A single tyrosine, set among leucines, serines and alanines, marks a mostly helical patch on a DUF294 domain-containing protein from Insolitispirillum peregrinum, the target of this 79-residue minibinder. Every structure and binding effect described here was predicted by computation, and none was measured.

Target sequence: MSNRNPSLDGLMRNYGWAVHDFQRLANSVSLLVASLETFDDLVAPNFYTDVDTLVNLRPTSPAARRLLDEMSDEDRLTLRKLKKTRDDLMYRFFLDNKINADASAVPSAVLEKLGTAQREIDAGNAVLNRLYQALAAQV

Starting binder sequence: DERSRRTWAVLARYAGKVLRRRRRRRARRGGADTPLFRLTDNQITFAVKVVAKAAKKRNLSPDEAEALLRRFLAFFLPV

Predicted starting complex, target first:
Amino acid sequence: MSNRNPSLDGLMRNYGWAVHDFQRLANSVSLLVASLETFDDLVAPNFYTDVDTLVNLRPTSPAARRLLDEMSDEDRLTLRKLKKTRDDLMYRFFLDNKINADASAVPSAVLEKLGTAQREIDAGNAVLNRLYQALAAQV
Amino acid sequence: DERSRRTWAVLARYAGKVLRRRRRRRARRGGADTPLFRLTDNQITFAVKVVAKAAKKRNLSPDEAEALLRRFLAFFLPV
């Protein structure tokens, strides 16, 4: 306990916030789709829309058409990165970035990878905020 | 337009109950206003706007509009 690397504690805290912010993004995707499906008279809206599903939408429903119409190519690129961001963060981060508990500091490359992931998640949340605003004007 | 006013009143009353319940829960936690990934107050307001416009489009009664909002929010908020 007293031997824990303070830089490692900071990394773990920031890792936790990145995971939290991604879960918030995922919840925002689900709420956005469910709202549009409710607006379009769907009796059983889908409350479990994944970000990967969102970026691969086809115009097969009115809600999907609305979302596709409001997403620019840049928005899609931003959101498309998030599948890999999530998978790397959740399944590969500590396997691919070896961190010894007895090291004096977390390597700067590891900190930079986490920072990049956080910025990608923040950009994704910014896209969703814009979609909420654009679609709110239509409802 | 009287129907629209009654629908808004019903939806606002229900949304107010939800927001008061959330405020009581925050008070039990020592006033913490922790923004976990649960719905924000702004997202609840958005849901009210969506349901109000859907109710007008579908010609729903105020009671039907409230039922729709309750179904919508029940998924994202503990009752």

The starting binder could not be placed on the target with confidence. Each design introduced substitutions into the baseline, meaning the best binder found up to that point, and was compared with it.

The first design changed binder glycine 31 to histidine and arginine 38 to glutamate, and the modelled interaction got much stronger. The binder now had a credible pose, although neither new residue, both in a loop, kept a steady contact with the target. The effect may have come through loop shape or reduced positive charge, and neither substitution could be credited alone. This design became the baseline.

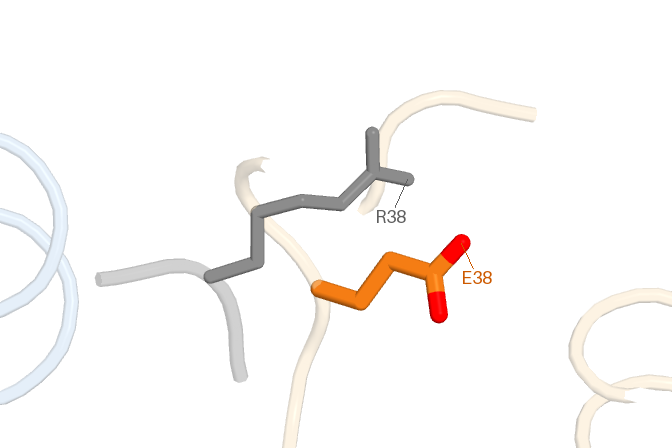
Arginine 38 to glutamate, with the old binder overlaid on the new pose, the old side chain gray and the new one orange; target residues, blue in these close-ups, are too distant to appear. These views use one predicted model apiece and draw its polar contacts as dashes; only those that persist from model to model count as bonds in the text.

Changing valine 79 to leucine, at the binder's C-terminus, was predicted to be very harmful. Neither side chain held on to the target. Elsewhere, binder Phe75 and Phe76 gained contact with target Phe47, but binder Asn42 and Thr45 left target Ala136, and binder Lys49 lost a hydrogen bond to the backbone of target Gln138. How so modest a substitution caused this was unclear.

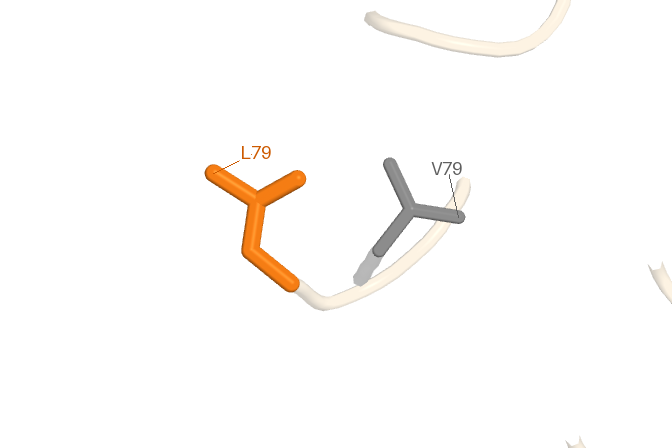
Valine 79 to leucine, with the old binder overlaid on the new pose and no target residue near enough to draw.

With lysine 56 to glutamate and phenylalanine 76 to histidine, the binder underperformed badly in silico. No reliable pose remained. Lys56, in the binder's second helix, had made no lasting contact. Phe76, in the third, had rested against target Asn27, Ser30, Leu31 and Ala34, with its backbone hydrogen-bonded to Asn27. Putting a polar ring there was the likelier cause, though the charge reversal could have contributed.

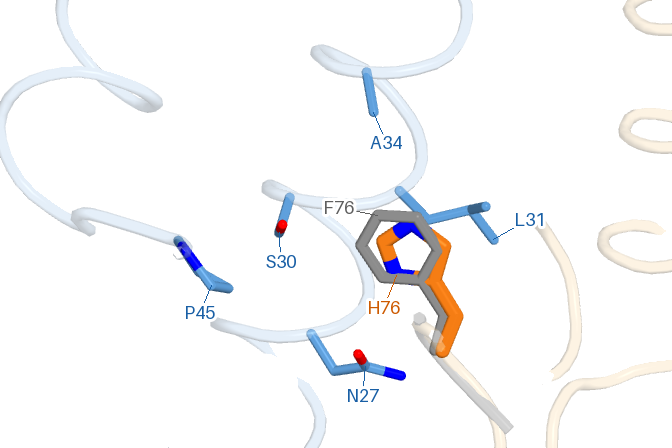
Phenylalanine 76 to histidine, shown with target Asn27, Ser30, Leu31, Ala34 and Pro45.

Aspartate 33 to asparagine made the modelled interaction much weaker. This binder loop position had no stable target contact in either form. Even so, binder Asn42 lost target Ala136, and binder Leu68 and Arg71 lost target Phe39. The negative charge may have helped organize the loop beside an arginine-rich stretch, but the contacts offered no direct explanation.

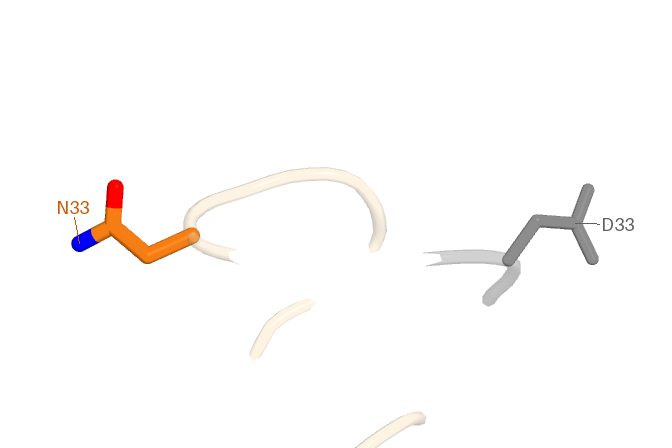
Aspartate 33 to asparagine, with the old binder overlaid on the new pose and no target residue in range.

A design combining alanine 47 to valine and valine 51 to phenylalanine outperformed the baseline in silico. Both positions lay in the binder's second helix and had lacked steady contacts. Now Val47 reached target Leu31 and Phe51 lay against target Thr38. Binder Phe76 also picked up target Phe47, while binder Leu68 and Arg71 released target Phe39 and binder Phe75 left target Leu42. The larger nonpolar side chains probably filled unused space, though their separate contributions were unknown. Both were carried forward.

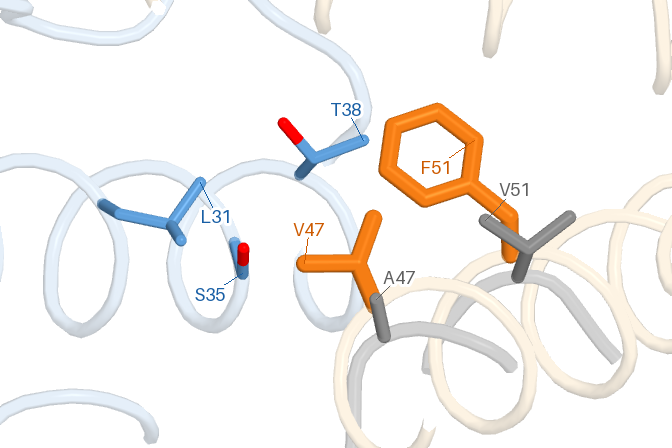
Alanine 47 to valine and valine 51 to phenylalanine, shown with target Leu31, Ser35 and Thr38.

Glutamine 43 to phenylalanine, together with lysine 49 to phenylalanine, was predicted to be severely harmful. The binder's placement became uncertain. In its second helix, Gln43 had hydrogen-bonded to target Ser28 while touching Leu31 and Tyr132, and Lys49 had lain against target Ala136 and bonded to its backbone. A phenylalanine side chain can make neither hydrogen bond, and its bulk may also have fitted poorly.

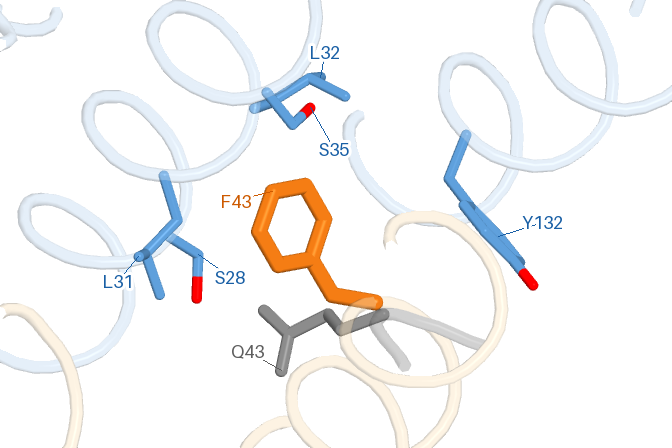
Glutamine 43 to phenylalanine, shown with target Ser28, Leu31, Leu32, Ser35 and Tyr132.

When phenylalanine 46 went to serine and valine 47 to methionine, the modelled interaction weakened sharply. Again there was no trustworthy pose. Binder Phe46 had nestled among target Leu32, Ser35, Leu36, Tyr132, Leu135 and Ala136, a largely hydrophobic pocket that a small, polar serine would leave unfilled. That seemed the main problem, although the longer methionine might also have disturbed the fit against target Leu31.

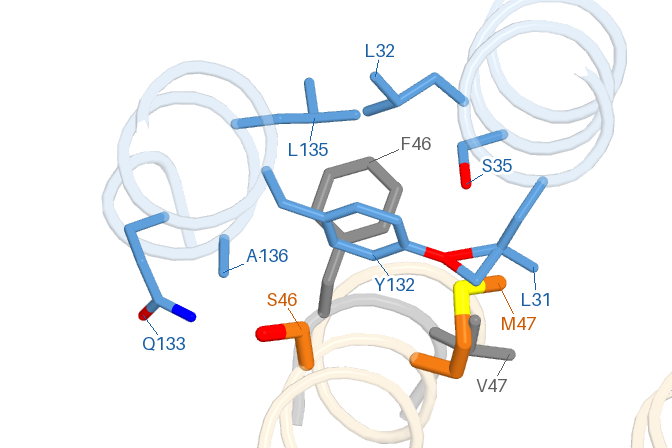
Phenylalanine 46 to serine and valine 47 to methionine, shown with target residues including Leu31, Leu32, Tyr132 and Leu135.

Arginine 58 to methionine was predicted to be harmless, with no real gain either. At the end of the binder's second helix, the arginine had only grazed target Phe39, Asp40, Asp41 and Leu42, whereas methionine settled against Leu42. Despite the nearby aspartates, the positive charge apparently contributed little that a hydrophobic contact could not replace. The baseline kept its arginine.

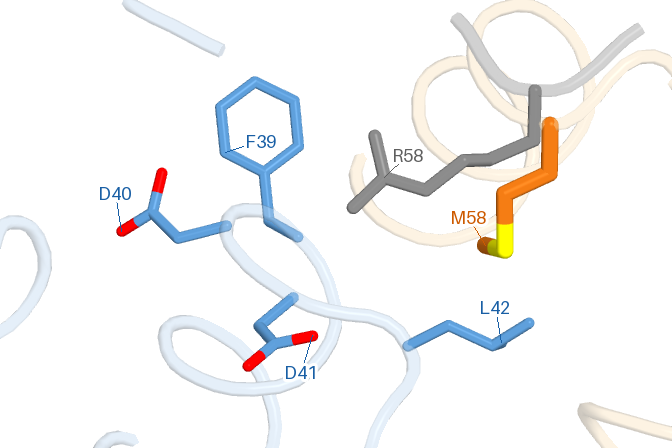
Arginine 58 to methionine, shown with target Phe39, Asp40, Asp41 and Leu42.

Changing binder glutamate 38 to threonine made the modelled interaction stronger. Neither residue engaged the target steadily, but neighbors in the binder did: Thr40 gained a hydrogen bond to target Asn129, and Asn42 came to rest against Asn129 and bonded to its backbone. Threonine may have favored a loop shape that lined up these polar groups. This design became the new baseline.

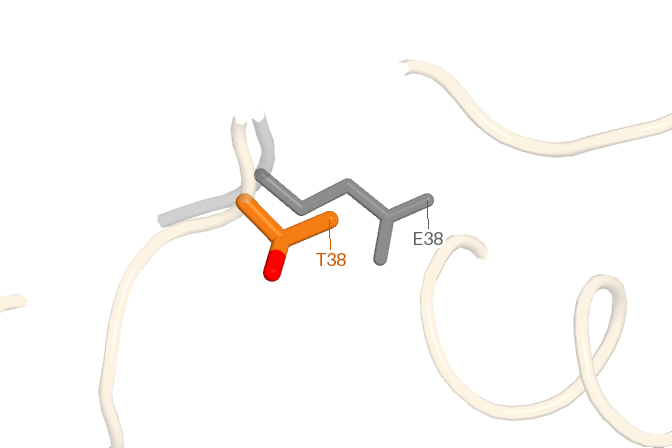
Glutamate 38 to threonine, with no target residue close enough to be shown.

The pair phenylalanine 72 to arginine and phenylalanine 76 to tryptophan underperformed by a wide margin in silico. Binder Phe72, in the third helix, had covered target Leu31, Ala34, Ser35 and Phe47, but arginine lay against Phe39 and Leu42 instead. Tryptophan retained only Asn27 and Leu31 of Phe76's target partners. The binder moved, and its bonds to target Asn129 disappeared. A charge on this nonpolar surface, an oversized ring, or both could have displaced it.

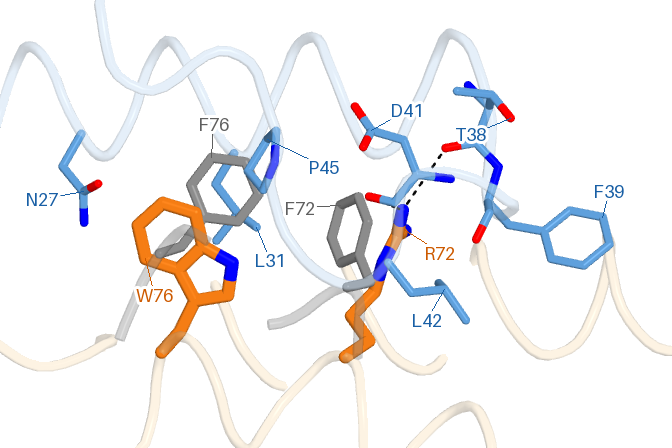
Phenylalanine 72 to arginine and phenylalanine 76 to tryptophan, shown with target residues including Asn27, Leu31, Phe39 and Leu42.

Aspartate 33 to asparagine, this time with proline 35 to threonine, was predicted to be harmful. In the binder's loop, Asn33 still had no lasting partner, while the backbone of Thr35 gained a hydrogen bond to target Arg24, and Leu39 reached target Leu31. However, binder Thr40 and Asn42 came away from target Asn129. Removing proline may have loosened the loop, but the asparagine had already done poorly alone.

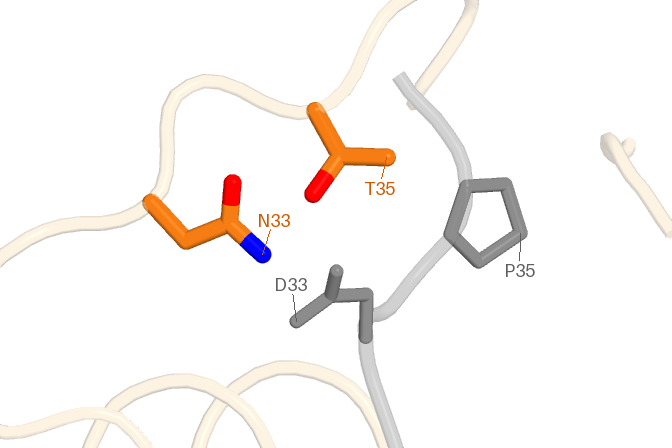
Proline 35 to threonine and aspartate 33 to asparagine, with the old binder overlaid on the new pose and no target residue near enough to draw.

Glutamine 43 to alanine plus phenylalanine 76 to histidine left the modelled interaction far weaker. Alanine kept target Tyr132 but lost Leu31 and the bond to Ser28. Histidine bonded to the backbone of target Pro45 but gave up Ser30 and Phe47. The pose changed, breaking bonds to target Asn129 and bringing binder Arg22 near target Arg24, where the like charges would be expected to repel.

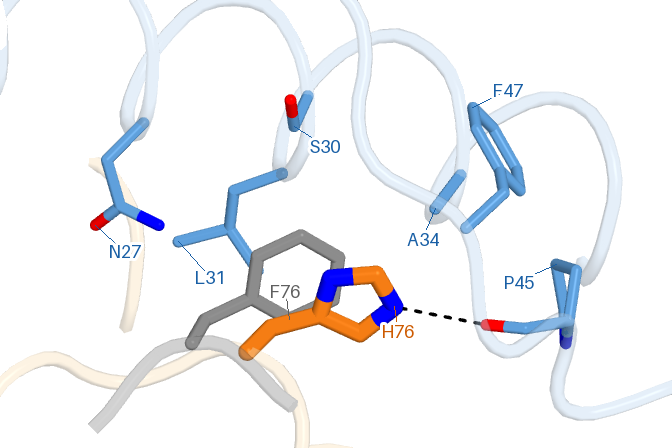
Phenylalanine 76 to histidine, shown with target Asn27, Ser30, Leu31, Ala34, Pro45 and Phe47.

A binder carrying aspartate 33 to asparagine and lysine 49 to methionine underperformed heavily in silico. Asn33 again found no steady partner. Methionine stayed against target Ala136 but lost lysine's hydrogen bond to that backbone and its contact with target Val139. The links to target Asn129 also vanished. Either substitution could have been responsible.

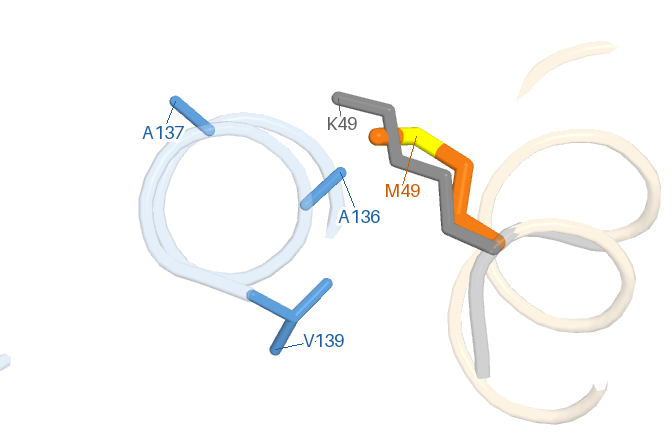
Lysine 49 to methionine, shown with target Ala136, Ala137 and Val139.

On its own, glutamine 43 to alanine was predicted to be harmful. The short side chain still touched target Tyr132, but could neither reach Leu31 nor bond to Ser28. Binder Leu39 moved onto target Leu31 without making up the difference. Glutamine seemed to suit this spot by combining reach with a polar tip. The penalty was smaller than when histidine 76 had accompanied it.

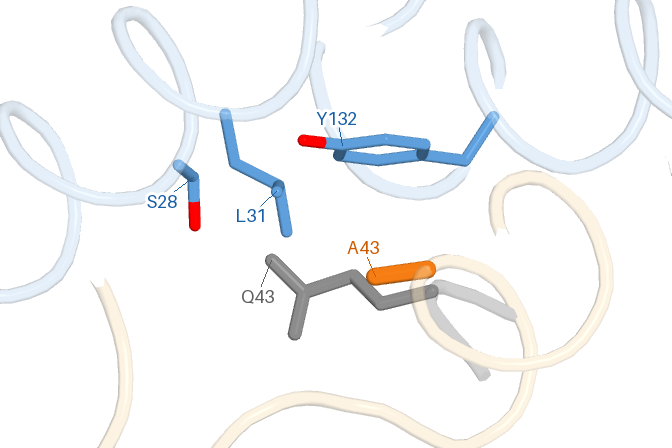
Glutamine 43 to alanine, shown with target Ser28, Leu31 and Tyr132.

Phenylalanine 76 to histidine, made alone, weakened the modelled interaction greatly. Histidine kept most of phenylalanine's target partners, losing Ala34, and even added hydrogen bonds to Ser30 and the backbone of Leu31. The contacts alone therefore did not account for the size of the drop. Burying a polar ring means stripping away its water, and the new bonds may not have repaid that cost.

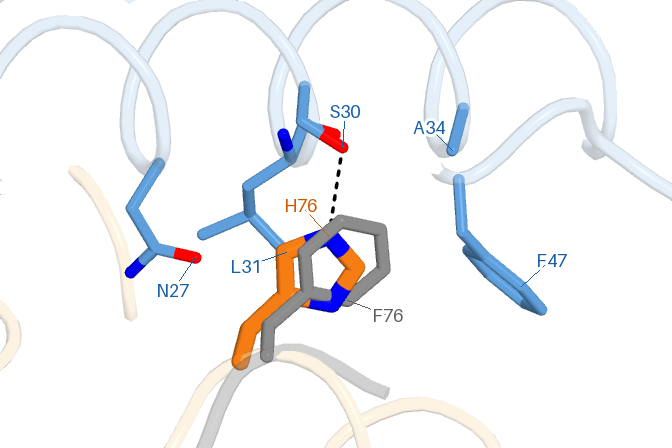
Phenylalanine 76 to histidine, shown with target Asn27, Ser30, Leu31, Ala34 and Phe47.

Combining lysine 49 to methionine with phenylalanine 76 to histidine was predicted to be very harmful. Methionine touched target Val139 but no longer Ala136, while histidine held target Asn27 and Ser30 and lost the hydrophobic Leu31, Ala34 and Phe47. The binder slid into a different pose and released target Asn129, consistent with a poorer fit on both sides of the site.

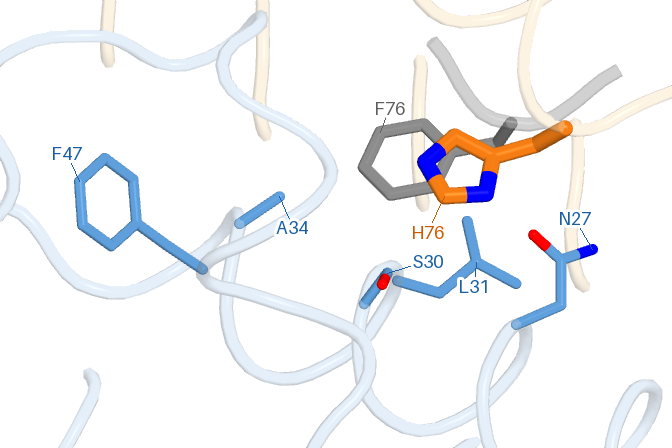
Phenylalanine 76 to histidine, drawn beside target Asn27, Ser30, Leu31, Ala34 and Phe47.

With phenylalanine 46 to isoleucine and leucine 73 to threonine, the design fell far short of the baseline in silico. It had no dependable pose. Isoleucine is hydrophobic, but its shorter, branched shape may not have filled Phe46's pocket, which by now included target Val139. Binder Leu73 had only brushed target Leu31, yet threonine could have destabilized the third helix, so the cause remained ambiguous.

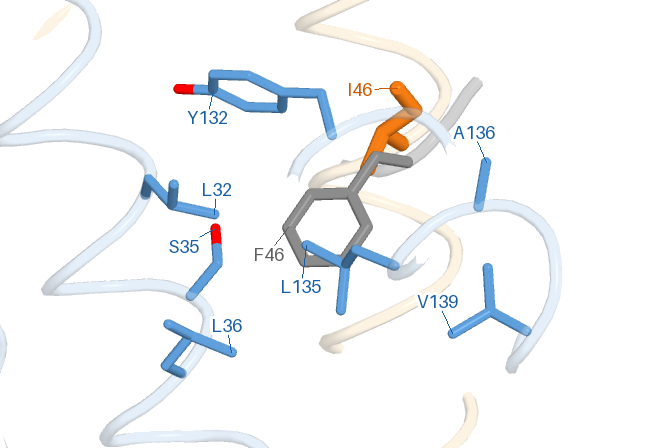
Phenylalanine 46 to isoleucine, shown with target Leu32, Ser35, Leu36, Tyr132, Leu135, Ala136 and Val139.

Lysine 49 to methionine by itself made the modelled interaction much weaker. Methionine still lay on target Ala136, but the backbone hydrogen bond, the contact with target Val139 and the links to target Asn129 were gone. New contacts from binder Leu39 and Arg58 did not compensate. Since methionine has similar reach, lysine's charged amino group was probably what mattered, bonding to an exposed carbonyl near the end of the target helix.

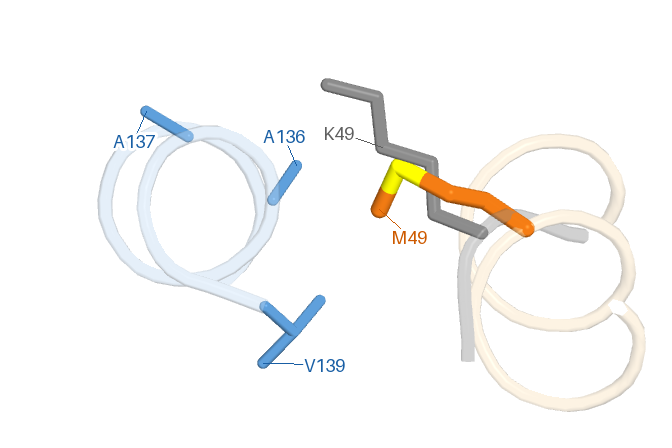
Lysine 49 to methionine, drawn beside target Ala136, Ala137 and Val139.

The best design overall carried glycine 31 to histidine, arginine 38 to threonine (by way of glutamate), alanine 47 to valine and valine 51 to phenylalanine. It far outperformed the starting binder in silico and had a confidently predicted interface.

Final binder sequence: DERSRRTWAVLARYAGKVLRRRRRRRARRGHADTPLFTLTDNQITFVVKVFAKAAKKRNLSPDEAEALLRRFLAFFLPV

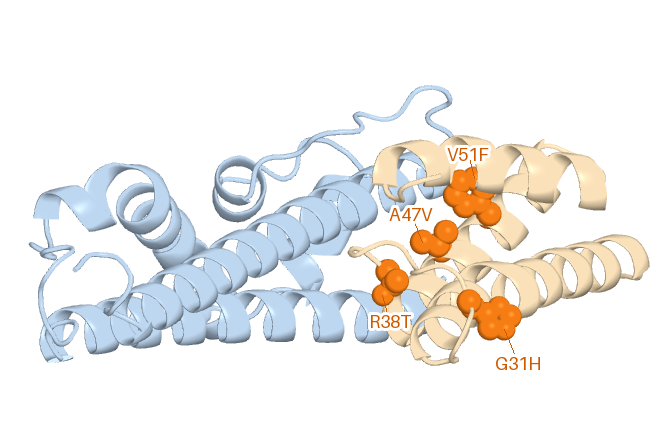
The whole final complex, with the target pale blue, the binder pale orange and the side chains that differ from the start as orange spheres.

The predictions favored a hydrophobic center built from the binder's second and third helices. Binder Phe46 filled the pocket beside target Leu32, Leu36, Tyr132 and Leu135, and binder Phe72 and Phe76 covered target Leu31, Ala34 and Phe47. Phenylalanine was preferred at all three positions, though only position 76 was tested alone. Binder Val47 and Phe51, favored as a pair, extended this surface over target Leu31 and Thr38.

Around that center, the predictions favored specific polar side chains: glutamine at binder position 43 for target Ser28, lysine at 49 for the backbone of target Ala136, and threonine at 38, which accompanied the bonding of binder Thr40 and Asn42 to target Asn129. At the edges, binder Leu36 and Phe37 lay on target His20, binder Val50 and Lys53 met target Phe39 and Val139, and binder Lys57 formed a salt bridge with target Asp41, although none of these was varied. Position 58 tolerated methionine.

The predictions argued against shrinking the central phenylalanines or making them polar, and against trading the hydrogen bonds of Gln43 and Lys49 for nonpolar side chains. They also favored leaving binder Asp33 and Val79 alone, since even conservative substitutions there were predicted to be costly despite the absence of any steady contact with the target.